# Mutating a nanobody against a bacterial bAvd-like protein

The target is a bacterial protein containing a bAvd-like domain. Its binding site is a helical surface with a hydrophobic middle and polar and acidic residues around it.

Target sequence: MSLDKLQVYTKTSDYMCWLFPITTAFPKAQRFVLAQRIENTVLSIIECIIESNASRQKVPLIRQALTKLEVLQVLMRFAKDQRFVSLKQYEISSQRLAEIGRLLGGWMRQARQHESRSNPHAQSKPLGGQFGNPG

The binder is a nanobody of 115 residues, numbered sequentially along the chain rather than by an antibody scheme.

Starting nanobody: QVQLQESGGGLVQPGGSLRLSCAASGSLLDLFPNGWYRQPPGKQREWVATISSGGNTHYADSVKGRFAISRDNAKNTVYLQMNDLKPEDTAVYYCNAFDLRQRSWGQGTQVTVSS

Co-folded model of the target and the binder:
Amino acid sequence: MSLDKLQVYTKTSDYMCWLFPITTAFPKAQRFVLAQRIENTVLSIIECIIESNASRQKVPLIRQALTKLEVLQVLMRFAKDQRFVSLKQYEISSQRLAEIGRLLGGWMRQARQHESRSNPHAQSKPLGGQFGNPG
Amino acid sequence: QVQLQESGGGLVQPGGSLRLSCAASGSLLDLFPNGWYRQPPGKQREWVATISSGGNTHYADSVKGRFAISRDNAKNTVYLQMNDLKPEDTAVYYCNAFDLRQRSWGQGTQVTVSS
């Protein structure tokens, strides 16, 4: 599927658009450590999405993307706790990351169904999870 | 590695216009968001505008309605059209792009708005 038609890719790319101006505004002392780590985690999620789109065996790559999304949520909570992002920015981030998580989860369920038909003895438990919106 | 080169800066009177260009090599600009930032004298770099991979544009409040970001994928170039320039727009302007590893920046182009 072309990337511009893959909703999880476009939503993650839109999240980058929104986030990276914010990480640029982090205090200078933290740009090397926290801001760079946050930015690189988003890029790594996008890499997993791109590889999954090109792969016949998508489940391991989507699971990796979900794990990195959990890391990203922890990093964004730390940024909020240190006041590098506002509470409003953290809430927006949590809503967007939750949507991306639901899209990855749906994609993994679809991929498991397809892979079970192609290889019925290869089954893994879903990593299912709720990503970070208390609301 | 992505390499970026900004151009088009200069000296302009208040109310004037400039068009900045950012030529890229080593990357496909339409896969990732691209952005323009500026560093006013004595201040930290601040966000100006972003264009998403899908072409949606976003602007800082201070430039909304006056600046326009665009991308020409055939030339692998991002533009910033700056209209109704004000003295507070004086800064070094930087573009950025991304690859799968990191954010990349250009060397900057000076914009000076002065009577």

All structures and binding effects described here are computed predictions, and none has been measured.

At the start, the nanobody's CDR1 loop covers the target's M16 and C17, CDR2 lies by S13 and C17, and CDR3 reaches across F20, E39 and L43. Framework residues Y37 and W47 rest on the target's T24 and P21. Each design adds two nanobody mutations to the running best, initially the starting sequence, and is compared with it.

## Design 1: S53D and D99S

With S53D in CDR2 and D99S in CDR3, predicted binding is much weaker. Originally, S53 hydrogen-bonds to the target's S13, while D99 only grazes its L43. The pair moves a negative charge from one loop to another, but no reliable pose emerges to show which change matters. Neither is kept.

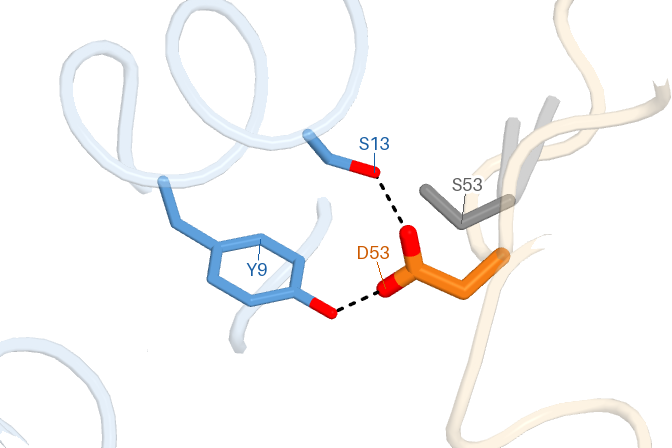
S53D near the target's Y9 and S13, with the old side chain gray, the new one orange and target residues blue. These views use one predicted model apiece and draw its polar contacts as dashes; the text goes by what most predictions agree on, which may be fewer bonds.

## Design 2: D30S and S53D

Pairing D30S in CDR1 with S53D is expected to reduce affinity. D30 only brushes the target's Y9, and the mutant cannot be placed with confidence. Both designs so far replace the serine that bonds to the target's S13, which may be costly in this setting, though each has a second mutation.

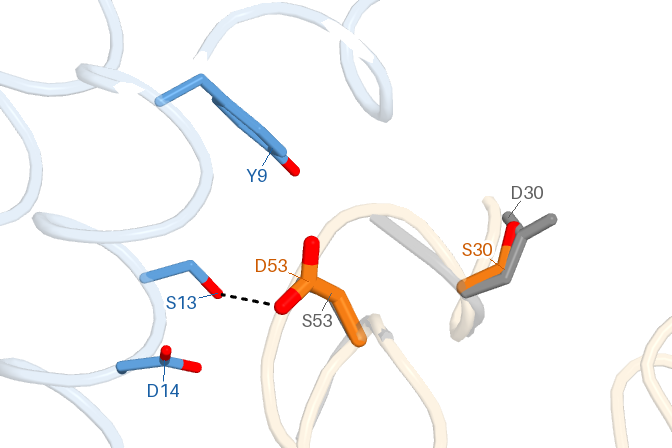
S53D and D30S beside the target's Y9, S13 and D14.

## Design 3: L31F and S52N

L31F in CDR1 with S52N in CDR2 is computed to be unfavorable. F31 keeps the backbone hydrogen bond to the target's Y9 and adds packing on L3. N52 turns glancing contacts into a hydrogen bond with the target's D14 and packing on C17. However, S53 loses its bond to the target's S13, and F98 leaves M16. These losses may outweigh the gains.

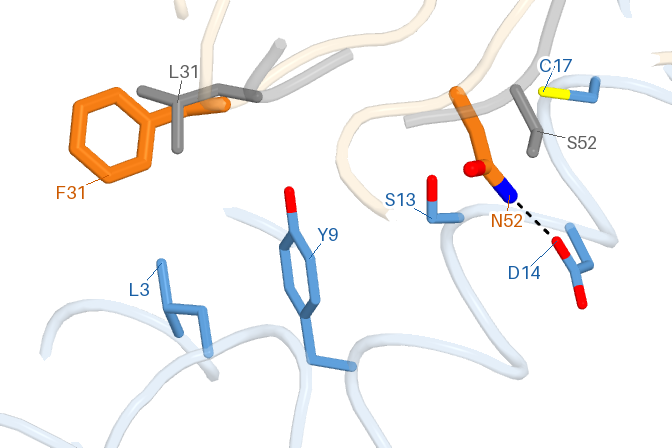
L31F and S52N with the target's L3, Y9, S13, D14 and C17.

## Design 4: P33V and N56S

The design with P33V in CDR1 and N56S in CDR2 is predicted to bind worse. Valine packs on the target's M16 and C17 just as proline does. N56 has no stable contact, and S56 merely skims the target's D14. The contacts do not explain the decline.

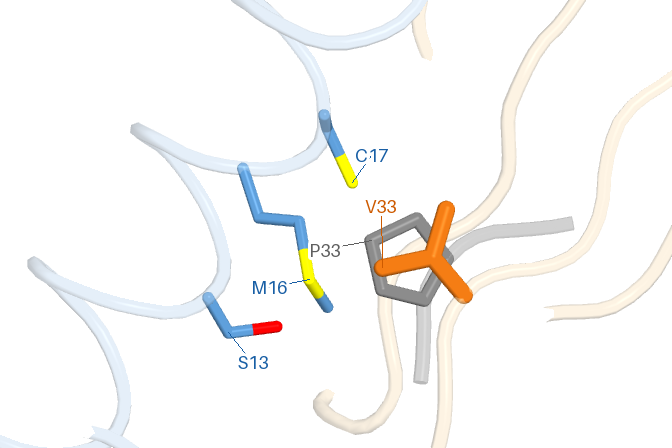
P33V against the target's S13, M16 and C17.

## Design 5: F32W and L100Q

F32W in CDR1 and L100Q in CDR3 are together expected to reduce affinity sharply. F32 sits on a hydrophobic patch formed by the target's M16, L43 and I46, and L100 leans on its E47. Tryptophan may be too bulky for that patch, or glutamine may pack less well than leucine. Without a dependable pose, both remain guesses.

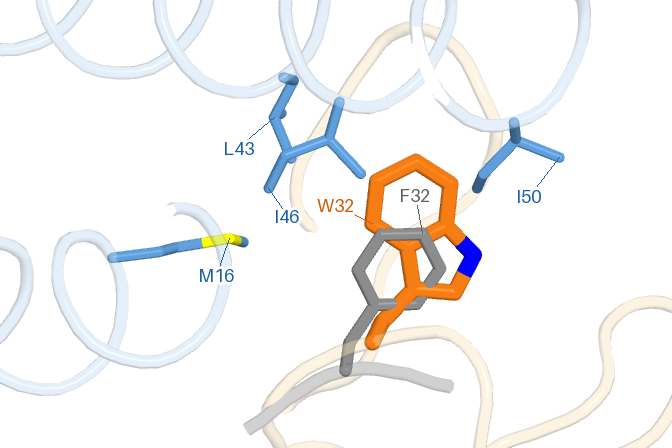
F32W beside the target's M16, L43, I46 and I50.

## Design 6: T50A and S52F

Two CDR2 mutations, T50A and S52F, give a design that is far inferior by the score. T50 packs on the target's C17, and S52 lightly touches D14 and C17. Alanine would offer less packing surface, while phenylalanine may crowd the helix, but the mutant's placement is uncertain.

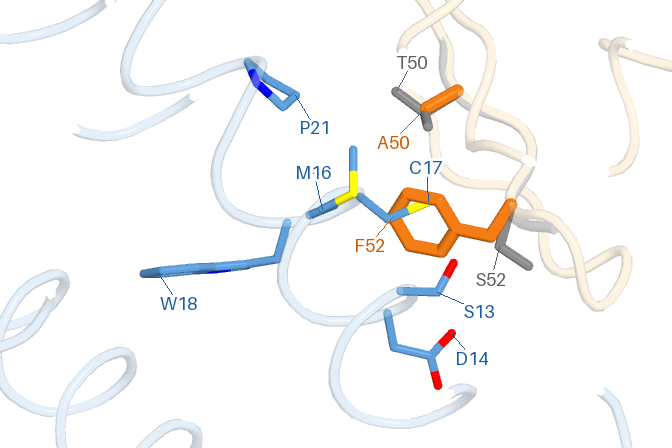
S52F and T50A, laid onto the earlier design's pose, near the target's S13, D14, M16, C17, W18 and P21.

## Design 7: F98I and R103I

Predicted binding is far weaker with F98I and R103I, both in CDR3. F98 spans the target's M16, F20 and L43. R103 packs on the target's F20, hydrogen-bonds to T24 and forms a salt bridge with E39. No trustworthy pose results. Isoleucine can supply neither an aromatic face nor arginine's polar bonds, so either replacement could be responsible.

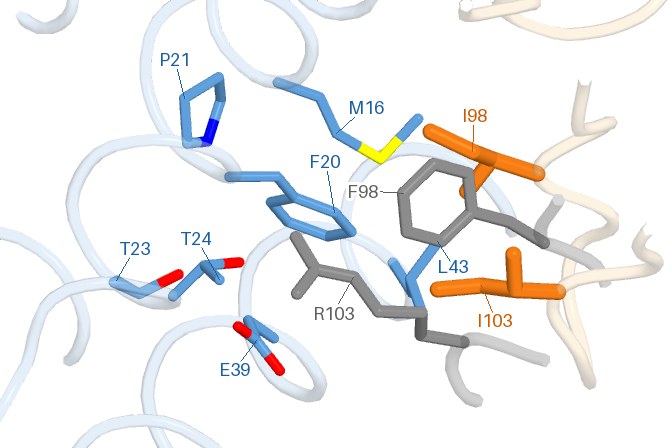
R103I and F98I among the target's M16, F20, T24, E39 and L43.

## Design 8: F98L and Q102K

The CDR3 pair F98L and Q102K is computed to be strongly unfavorable, again without a credible pose. Q102 makes only slight contact with the target's N40 and L43, whereas F98 is well packed. This suggests that hydrophobicity alone is not enough at 98, although the added lysine charge could also contribute. The starting sequence remains the running best.

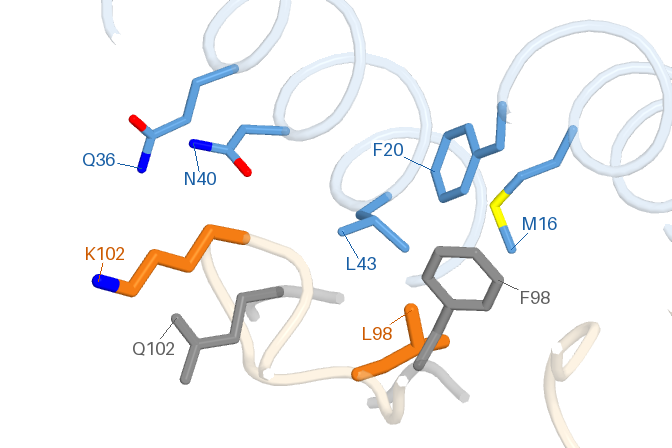
F98L and Q102K near the target's M16, F20, Q36, N40 and L43.

## Design 9: F32L and N56S

F32L combined with N56S is expected to enhance affinity. Leucine retains packing on the target's M16 and I46 but gives up L43, and the nanobody's L100 gains contact with the target's I50. Position 56 has no lasting contact before or after. A smaller side chain at 32 may let the loops settle more closely, though its effect is not isolated. This design becomes the running best.

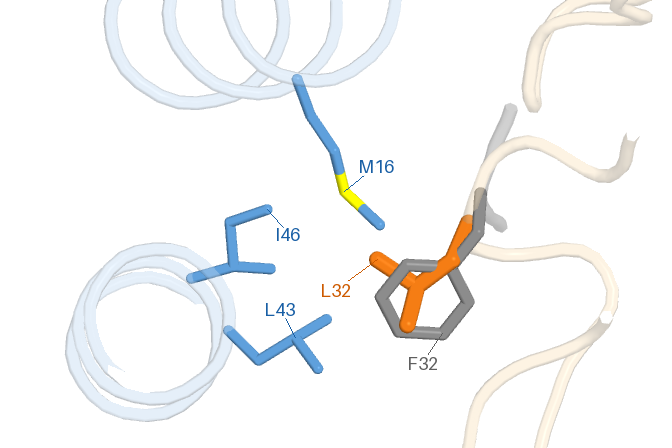
F32L against the target's M16, L43 and I46.

## Design 10: P33F and S53N

Adding P33F and S53N gives a design predicted to bind much worse. In the running best, P33 rests on the target's M16 and C17, and S53 now only grazes Y9 and S13. The mutant has no convincing pose. A phenyl ring may not fit where the compact proline sits, but asparagine cannot be ruled out as the cause.

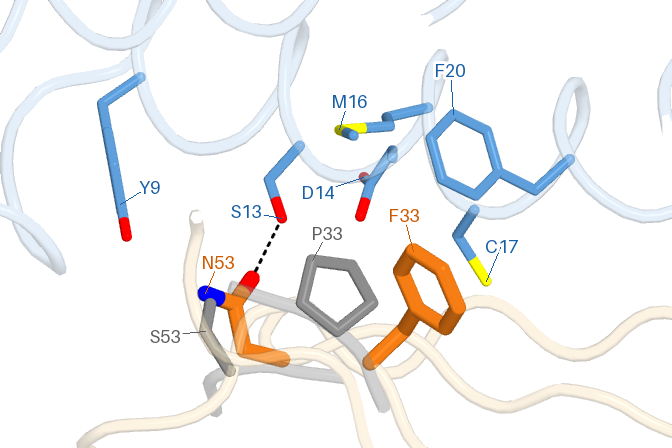
P33F and S53N with the target's Y9, S13, D14, M16, C17 and F20.

## Design 11: L32I and F98N

L32I with F98N is far inferior by the score, and its position on the target is unresolved. Isoleucine alters the branching of the side chain that meets the target's M16 and I46. Asparagine puts a small polar group where a ring covers M16, F20 and L43, which seems the greater chemical mismatch.

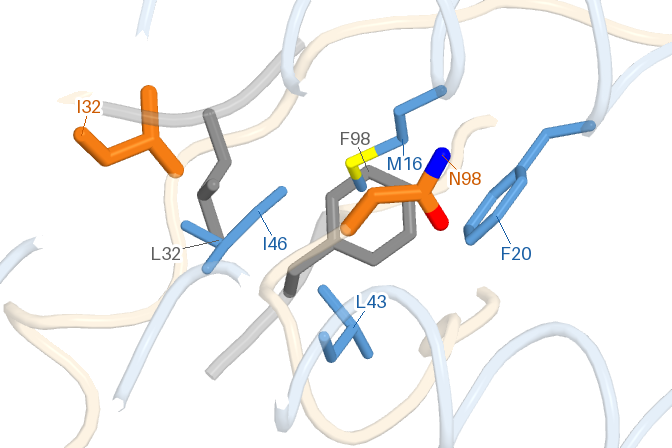
F98N and L32I, laid onto the earlier design's pose, near the target's M16, F20, L43 and I46.

## Design 12: L32Y and Q102L

A large drop in affinity is expected from L32Y and Q102L. Tyrosine brings a ring and a hydroxyl to the target's M16 and I46, while leucine replaces a glutamine that hardly meets N40 and L43. No reliable pose is found. As with tryptophan, a side chain larger than phenylalanine may fit poorly at 32. Design 9 stays the running best.

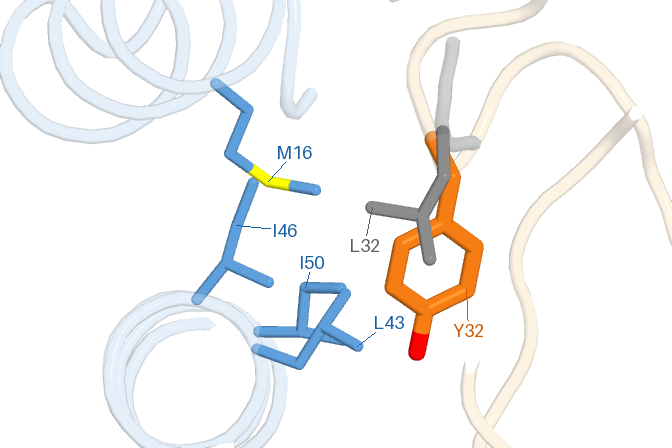
L32Y beside the target's M16, L43, I46 and I50.

## Design 13: P33V and G54L

Predicted binding is stronger with P33V in CDR1 and G54L in CDR2. V33 keeps the target's M16 and C17 and adds F20. G54 has no stable contact, but L54 packs on the target's D4, Y9 and T10. Elsewhere, F98 trades M16 for E39, L31 loses its backbone bond to Y9, and L100 leaves I50.

Since P33V also appears in the unfavorable design 4, the new leucine patch is a plausible source of the gain, though the backgrounds differ. Both mutations join the running best.

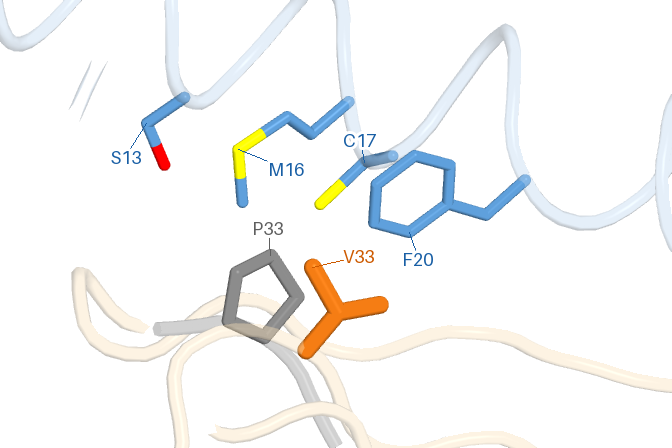
P33V with the target's S13, M16, C17 and F20.

## Design 14: F98Y and Q102E

F98Y and Q102E leave predicted binding essentially unchanged. Tyrosine still packs on the target's F20 and E39 and adds a hydrogen bond to E39, but loses L43. E102 lacks glutamine's faint contact with L43, and V33 slips off F20. Gains and losses may cancel, with the retained ring preserving the pose. Neither mutation is kept.

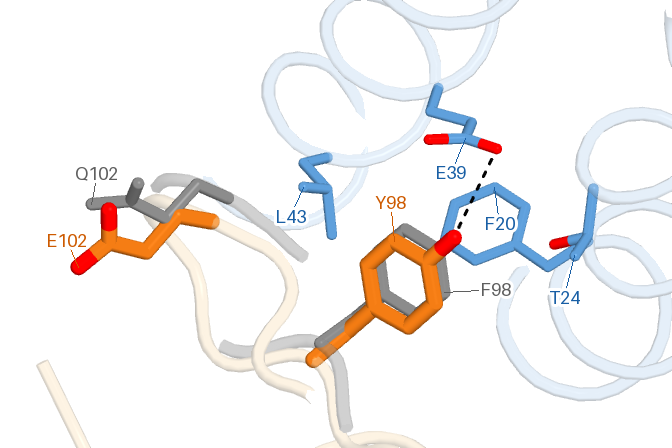
F98Y and Q102E near the target's F20, T24, E39 and L43.

## Design 15: S53D and Q102G

With S53D and Q102G, the nanobody is predicted to bind better. S53 only brushes the target's Y9, whereas D53 hydrogen-bonds to it, as suits a carboxylate beside a tyrosine. G102 stays marginal, near the target's N40 and L43.

Unlike in designs 1 and 2, the serine being replaced has no bond to the target's S13 to lose. That may explain the different outcome, although the partner mutations differ too. Both mutations are kept.

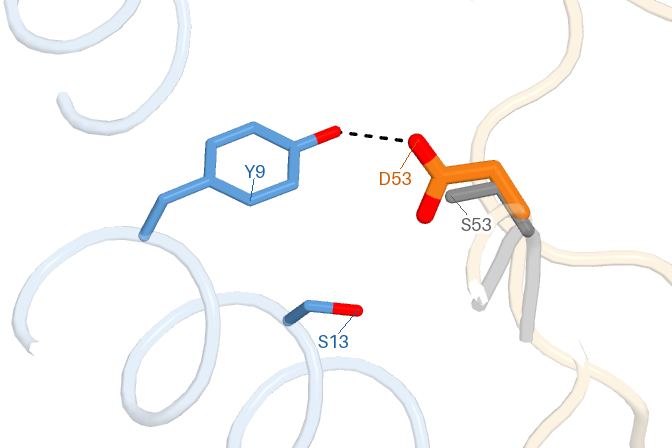
S53D beside the target's Y9 and S13.

## The resulting nanobody

Design 15 is the best overall. It carries F32L, P33V, S53D, G54L, N56S and Q102G, has a confidently modelled interface, and is predicted to bind far better than the start.

Final sequence: QVQLQESGGGLVQPGGSLRLSCAASGSLLDLLVNGWYRQPPGKQREWVATISDLGSTHYADSVKGRFAISRDNAKNTVYLQMNDLKPEDTAVYYCNAFDLRGRSWGQGTQVTVSS

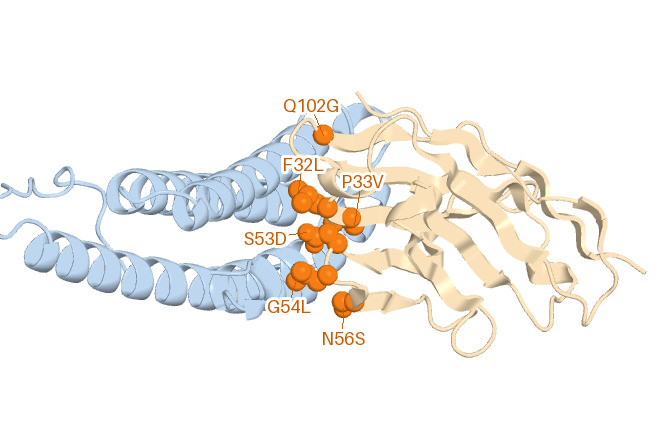
The whole final complex, with the target pale blue, the nanobody pale orange and side chains that differ from the start as orange spheres.

## What this target wants

The predictions favor modestly sized hydrophobic side chains over the target's M16, C17 and F20, supplied by the nanobody's L32 and V33, with T50 and H58 also on C17. They favor an aromatic ring at 98 against the target's F20 and E39. At the site's edge, the best design places leucine at 54 on the target's D4, Y9 and T10, with aspartate at 53 bonding to Y9 once the surrounding loops have changed.

The nanobody's R103 is worth preserving for its salt bridge to the target's E39 and hydrogen bond to T24. Further packing comes from Y37 and W105 on the target's T24, W47 on P21 and L100 on E47. Positions 56 and 102 make little direct contact.

The predictions discourage tryptophan or tyrosine at 32, phenylalanine at 33 or 52, and nonaromatic residues at 98. Each was tried only alongside another mutation, so these cautions are inferences, and a substitution can fare differently as its neighbors change.